Mutating a minibinder against a Paenibacillus cytochrome

Our target is a c-type cytochrome from Paenibacillus, possibly just one domain of it.

Target sequence: MKETATAKPAPTATPAPASAAPSPSAKPADGGTSTAAQAQVLYKDNCMSCHGAGLAGDFGPNLTKVGSHKTKDEIIAQIMGGKGDMPPFKSALKSEEIEVLAAWLADKK

Starting binder sequence: NKKEELLKILRKILEIMKKIDPKKAEKFKLYIKLIEAAEDMEEIEEIMMKFMRRFMKFIKDLKGEKIDEKDLREMEKLFKKILKILKKQ

Here is the predicted structure of the unmutated complex.
């Protein structure tokens, strides 16, 4: 019994340095908070208790791919009015804050 | 008024929850914030119903743990007060 084991080792550790190093080019004229940073603060303060750190879900559903299933406008409507076990936020958050959250969530695919 | 009565009860429940599990208690502060901002009784009642469902899950999760029976009875008493207030329509 002869077996020609052609080991095809391609242990090419690709050191892909995703230069996802946080861009040091914060725009100098920005003075204020970026919309992504604002969305993250709003998420932490209003959503994370139910949806978990990293959007992974907890009492509420996983949101890591919500932008694949819902448009920004659909996300706005759900945050405003609630759905199922999700309470409404229309009185607790300003329309601008809900829009910032929804845009950020719509990018999650 | 009903809103203030409900908020008083929620704050008492939150204090008891902080004794039992401070990290989970932090999650329930959301309901106080939402009710404080709410503009009508229908919105308040909707938020309260969702609070009550989450609170029942919290109590269920405590069943396998040793907790002070006095705290459980106090939370149950406060829960009954909420129900009485909500039925007062």
């Amino acid at each position: 019994m002869k077996e020609t084991a052609t080991a095809k080792p391609a242990p090419t550790a690709t050191p892909a340095p995703a230069s996802a190093a946080p861009s040091p080019s914060a725009k100098p004229a920005d003075g204020g908070t970026s919309t992504a940073a604002q969305a993250q603060v709003l998420y932490k303060d209003n959503c994370m208790s139910c949806h978990g750190a990293g959007l992974a879900g907890d009492f509420g559903p996983n949101l890591t791919k919500v932008g694949s299933h819902k448009t920004k406008d659909e996300i706005i409507a759900q945050i405003m009015g609630g759905k199922g076990d999700m309470p409404p936020f229309k009185s607790a958050l300003k329309s601008e804050e809900i829009e910032v959250l929804a845009a950020w969530l719509a990018d999650k695919k | 008024n009903k809103k203030e009565e409900l908020l008083k009860i929620l704050r008492k429940i939150l204090e008891i929850m902080k004794k039992i599990d401070p990290k989970k208690a932090e999650k329930f502060k959301l309901y106080i914030k939402l009710i404080e901002a709410a503009e009508d009784m229908e919105e308040i009642e909707e938020i309260m119903m969702k609070f009550m469902r989450r609170f029942m899950k919290f109590i269920k999760d405590l069943k396998g743990e040793k907790i002070d029976e006095k705290d459980l009875r106090e939370m149950e008493k406060l829960f009954k007060k909420i129900l009485k207030i909500l039925k007062k329509q």

All the structures here are computed, and the effect of each mutation is inferred from a score for the predicted interface rather than measured.

We begin with K33L in the binder's second helix, and it is predicted to destabilize the complex. The lysine makes a hydrogen bond to the target's N46, whereas leucine has no polar group to offer and finds no steady partner. Losing that bond is the likely cost, so we keep the starting design.

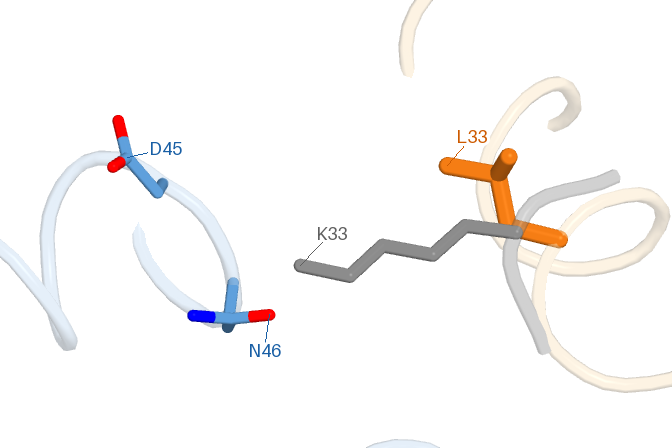
K33L beside target D45 and N46, with the old side chain in gray, the new one in orange and target residues in blue. Only one of the repeated predictions is pictured each time, with dashes for its possible hydrogen bonds; the text follows the consensus of the predictions, so the two can differ.

Round two is K50A, in the third helix, and the predicted effect is positive. The lysine lies along target D85, M86 and P87, with hydrogen bonds to the backbone of G84 and M86. Alanine keeps only the P87 contact, but the binder's R53 and E43 gain bonds to the target backbone at G84 and S91, respectively. Perhaps a small residue lets the helix settle more comfortably against this loop. We carry K50A forward.

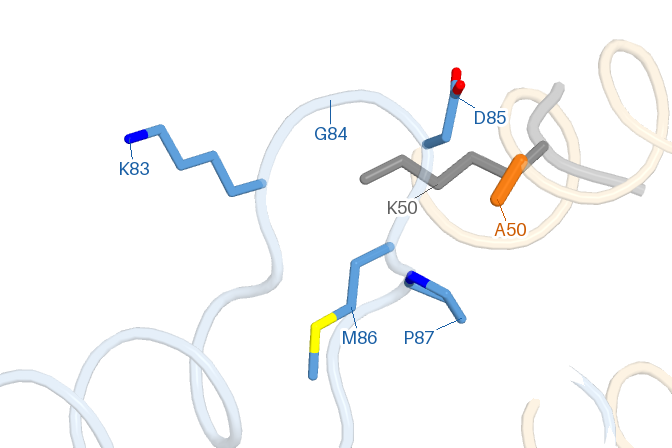
K50A and the target loop from K83 to P87.

Next comes A37D/E46G/A50I, which is far inferior by the score to the best design so far. Aspartate at 37 still touches target A92 but loses S91, glycine at 46 gives up target P88, and isoleucine at 50 reaches target D85 as well as P87. Glycine tends to weaken a helix, and the larger residues may crowd the interface, but we can't apportion the loss.

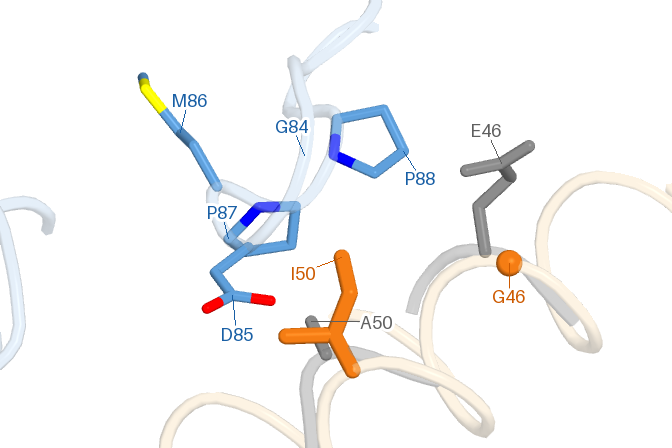
A50I and E46G against target residues G84 to P88.

With A38S, the score is essentially unchanged. This position sits in a binder loop and only grazes the target's S91, as either alanine or serine. A salt bridge appears between binder D40 and target K90 without an evident payoff, and we stay with alanine.

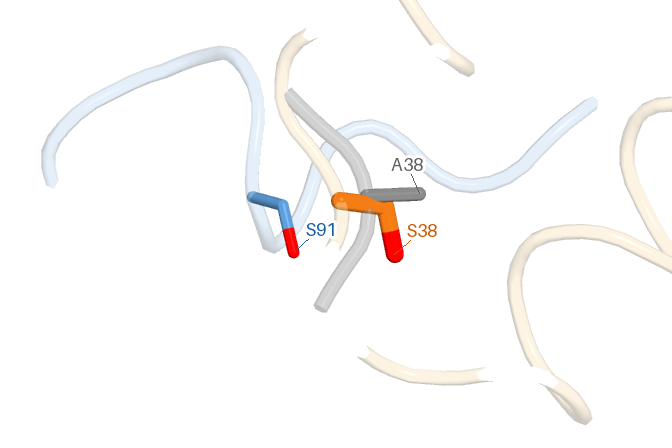
A38S near target S91.

In round five, Y31W/K33P/R54H has a negative predicted effect. Tryptophan rests on target P87, which the tyrosine only brushes. Proline removes the hydrogen bond to target N46 and probably strains the second helix. Histidine at 54 lies against target C50 and F59, trading the arginine's bond to the S49 backbone for one to the D85 backbone. The new contacts apparently don't cover the losses.

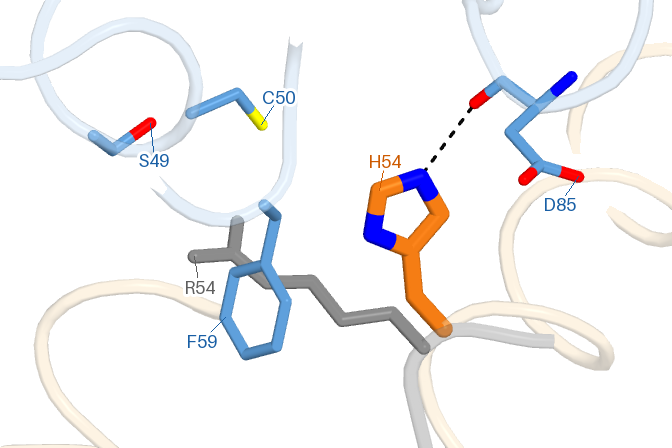
R54H among target S49, C50, F59 and D85.

Now take R53K, which is predicted to leave the complex about as stable as before. Lysine drops the arginine's hydrogen bond to the backbone of target G84 but preserves the salt bridge with D85. That backbone bond seems to count for little, and with nothing gained, the arginine stays.

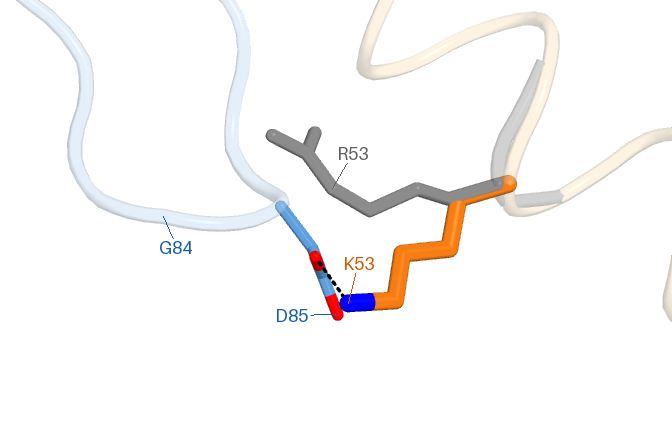
R53K beside target G84 and D85.

K27E/E43I/I47E is predicted to destabilize the complex severely. The variant has no reliable docked position, so we can reason only from the old contacts. Binder K27 pairs with target D58, and a glutamate would put like charges together. Binder E43 hydrogen bonds to target S91, which isoleucine's side chain cannot do. And binder I47 sits on target P88, a nonpolar ring poorly suited to a charged partner. Any of these could contribute.

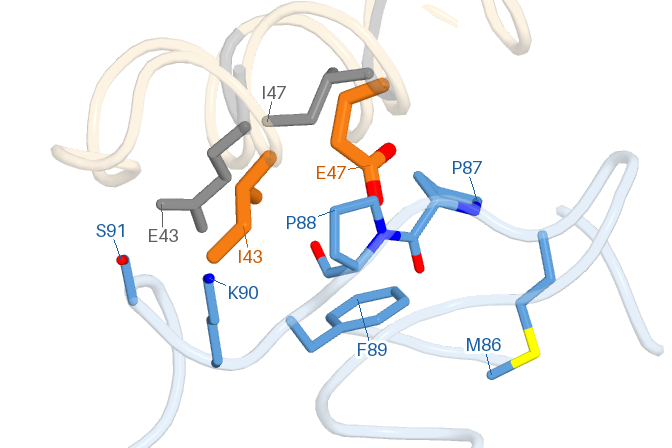
E43I and I47E, overlaid on the earlier design's pose, with target residues M86 to S91.

Round eight, E39L/R54M, is inferior by the score. Loop position 39 has only a glancing contact with target S91 either way. Methionine at 54 still leans on target F59 but loses the hydrogen bond to the S49 backbone. That makes it the likelier cause, though the two mutations aren't separated.

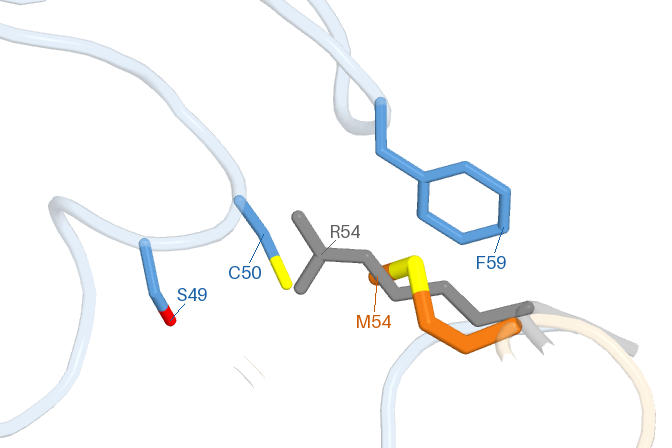
R54M with target S49, C50 and F59.

Back in the second helix, the predicted effect of L30Q is negative. Leucine fits against the target's N46 and F89, while glutamine only skims these and nearby residues. The binder's R54 also loses its bond to target S49. A polar amide is probably a poor substitute for a hydrocarbon next to that aromatic ring.

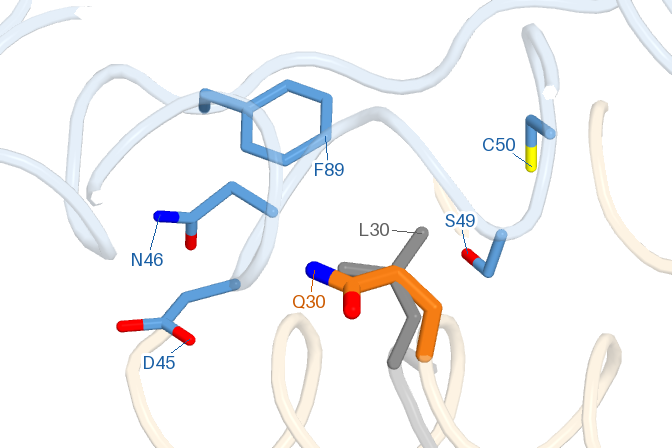
L30Q facing target D45, N46, S49, C50 and F89.

Round ten brings L30I/K84R, and the pair is predicted to stabilize the complex. Isoleucine touches the same target residues as leucine, N46 and F89, and position 84, in the binder's fourth helix, has no steady target contact before or after. A subtly better fit at 30 is plausible, but the contacts don't explain the gain. Both mutations join the best design so far.

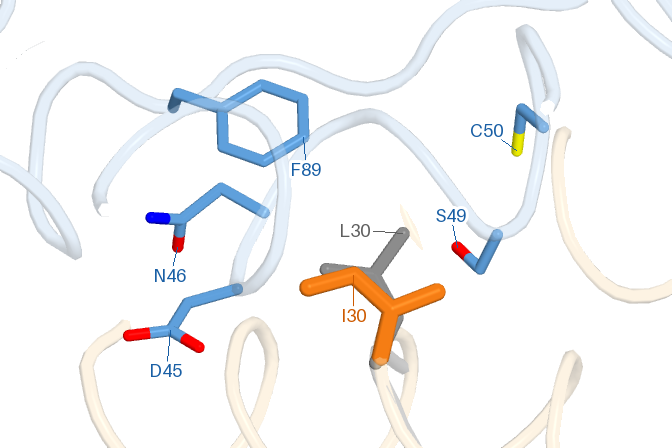
L30I facing target D45, N46, S49, C50 and F89.

Then we have K27R, which comes out inferior by the score. Arginine maintains the salt bridge with target D58 but loses the lysine's contact with S49. So charge alone seems insufficient here, and the slimmer lysine may simply fit better.

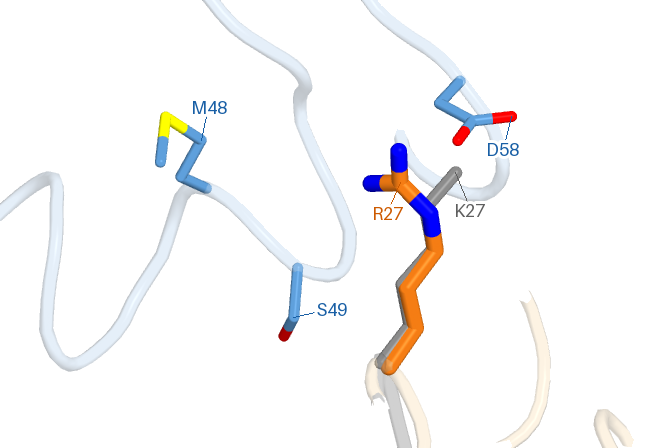
K27R near target M48, S49 and D58.

For A38S/E43T/R54Y, the predicted effect is strongly negative. The short threonine at 43 touches target P88 but gives up the K90 contact and the hydrogen bonds to S91. Tyrosine at 54 holds on to target F59 without bonding to S49. Since A38S was neutral by itself in an earlier design, suspicion falls on these two losses.

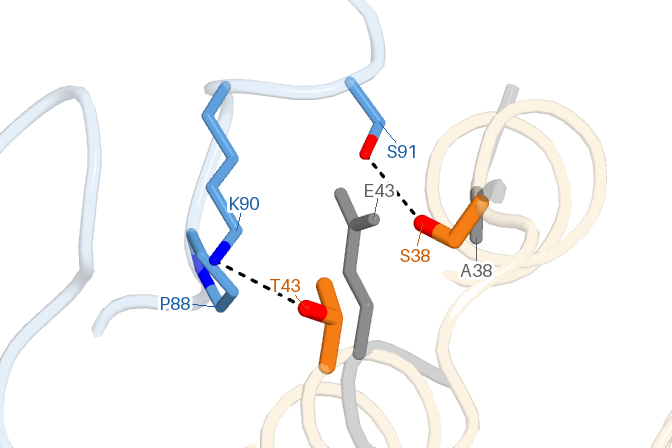
E43T and A38S with target P88, K90 and S91.

Round thirteen combines E39T/I47V/R54Y and is predicted to destabilize the complex greatly. Position 39 stays at the fringe of target S91, and valine at 47 still meets target P88, though with a smaller side chain. Tyrosine at 54 again misses the backbone of target S49. Its presence in two large drops is suggestive, but we haven't seen it alone.

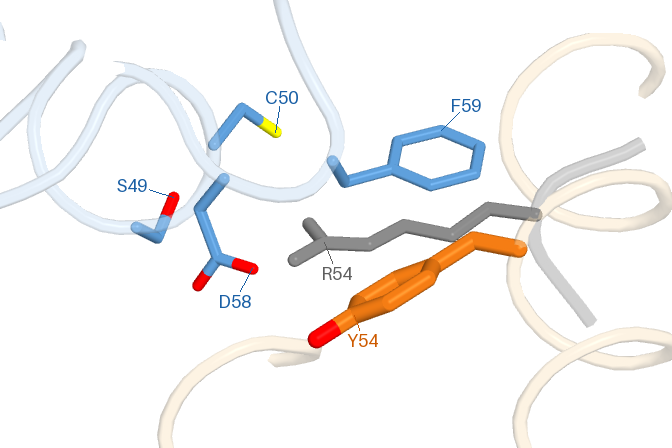
R54Y among target S49, C50, D58 and F59.

The single mutation I30M is inferior by the score. Methionine keeps target F89 and reaches C50 and P87, but leaves N46. Considering glutamine too, I would infer that this site prefers a branched hydrocarbon that covers N46 and F89 together.

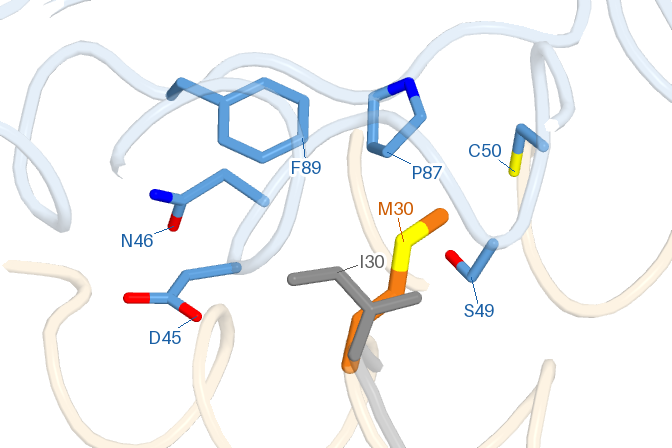
I30M with target D45, N46, S49, C50, P87 and F89.

In round fifteen, E46Y/M48I/R53A has a positive predicted effect. Glutamate at 46 touches only target P88. Tyrosine spreads across G82, P87 and P88 and hydrogen bonds to the backbone of K83, G84 and M86. A ring with a hydroxyl suits such a loop, where prolines offer nonpolar surface and the backbone offers polar partners.

Meanwhile, position 48 stays off the interface, and alanine at 53 surrenders the salt bridge with target D85. Binder Y31 settles onto target P87, and binder R54 gains a salt bridge with target D58, although binder K27 slips off target S49. The tyrosine is an attractive explanation, but the result belongs to all three mutations, and all are carried forward.

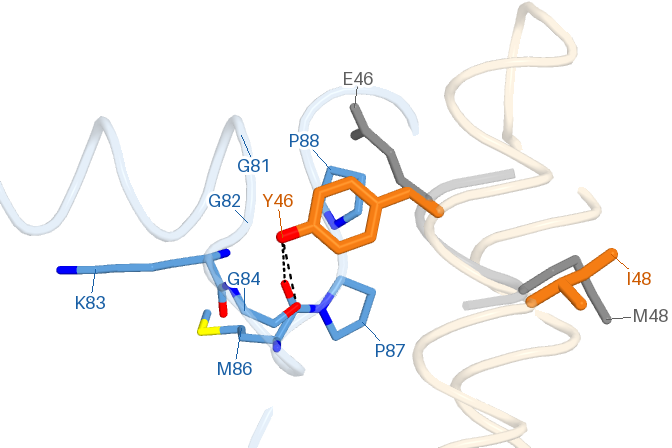
E46Y and M48I, with target G81 to G84 and M86 to P88.

Next is R54K, and it is far inferior by the score. In the best design so far, this arginine bonds to the backbone of target S49, rests on C50 and F59, and pairs with D58. Lysine retains only F59, now also bonding to its backbone. Arginine's broad, branched tip can probably engage several partners in a way that a single amino group cannot.

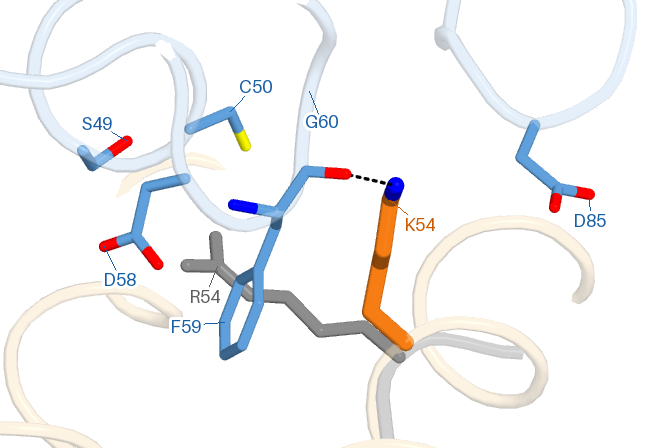
R54K with target S49, C50, D58, F59, G60 and D85.

For R54K/K57Y/F58Y, the predicted effect is neutral. This time lysine at 54 keeps target S49, C50 and F59, missing only the D58 salt bridge. Tyrosine at 57 stays on target F59, as the old lysine did, and adds a hydrogen bond to D58, while binder position 58 makes no steady contact. The added tyrosines seem to offset R54K, possibly through that new bond. The best design so far stands.

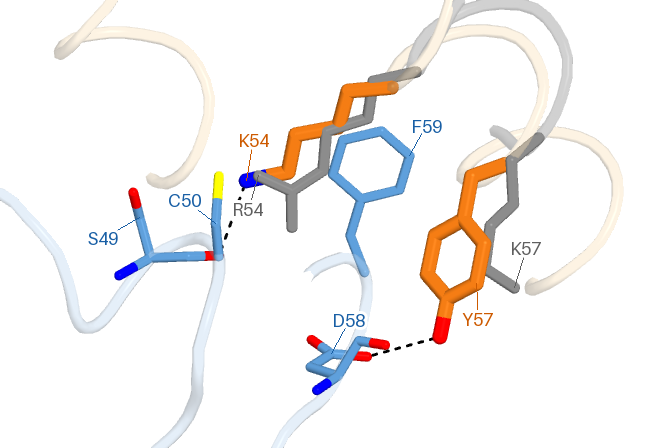
R54K and K57Y beside target S49, C50, D58 and F59.

Round eighteen, E39D/E43D/A53L, is predicted to destabilize the complex. Aspartate at 43 touches target P88 and forms a salt bridge with K90, but loses the hydrogen bond to S91. Positions 39 and 53 remain marginal contacts. Glutamate's extra reach may matter more than the new charge pair, though the other mutations could contribute.

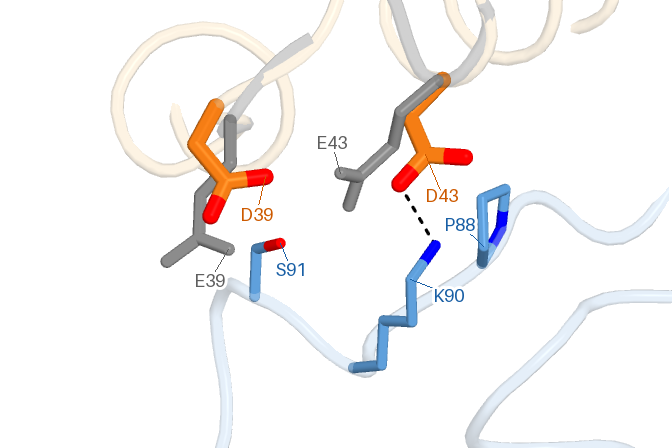
E43D and E39D near target P88, K90 and S91.

With R11Y/R54K, the predicted effect is negative. Position 11, in the binder's first helix, has no steady target contact as either residue. Lysine at 54 keeps target S49, C50 and F59 but again lacks the D58 salt bridge, a plausible source of the loss. The contacts don't tell us why a distant tyrosine accompanies a milder drop than R54K alone.

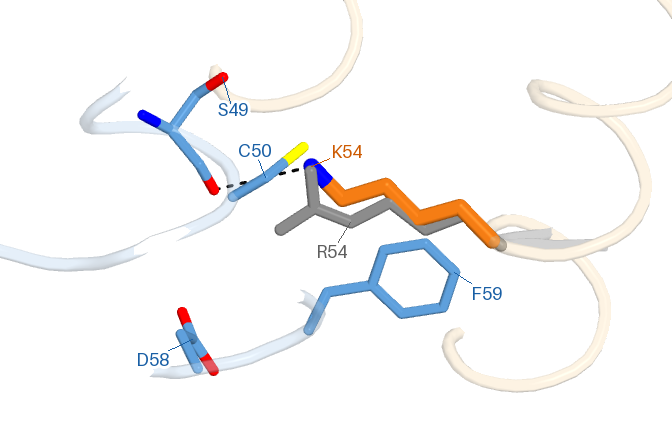
R54K with target S49, C50, D58 and F59.

The best design overall is therefore the one from round fifteen, carrying L30I/E46Y/M48I/K50A/R53A/K84R. It is far superior to the start by the score, and its interface is predicted with confidence.

Final binder sequence: NKKEELLKILRKILEIMKKIDPKKAEKFKIYIKLIEAAEDMEEIEYIIMAFMARFMKFIKDLKGEKIDEKDLREMEKLFKKILRILKKQ

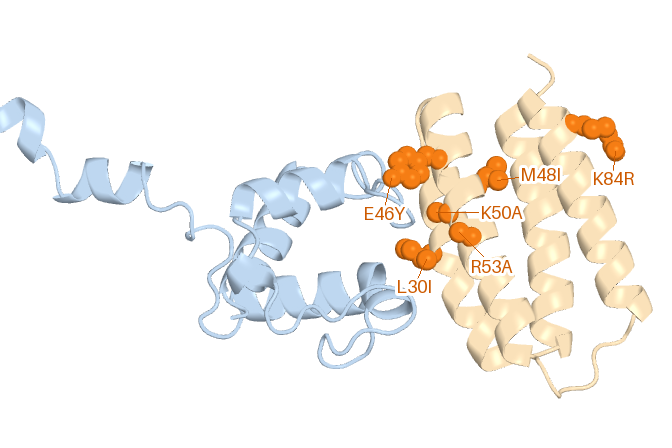
The final complex, with the target in pale blue, the binder in pale orange and side chains that differ from the start as orange spheres.

So what does this target want from a binder? The predictions favor nonpolar cover for its P87, P88 and F89, supplied by the binder's second and third helices. That means a branched hydrocarbon at 30, rather than glutamine or methionine, supported by Y31, L34 and I47. They favor a small alanine over lysine at 50, and the best design has a tyrosine at 46 reaching the target loop's backbone, though that tyrosine was never tested alone.

Around this patch, the predictions favor binder K27 facing target D58, binder K33 bonding to target N46, and, less certainly, a full-length glutamate at 43 for target S91. At 54 they favor arginine, which spans the target's S49, C50, D58 and F59, with binder K57 alongside on F59. Lysine at 54 breaks even only in the company of K57Y/F58Y. The salt bridge to target D85 appears dispensable. What the predictions argue against is stripping away the other polar contacts, or assuming that a residue of the same charge will do the same job. Glycine or proline in the binding helices and acids at 27 or 47 also look worth avoiding, though we have seen them only in combinations.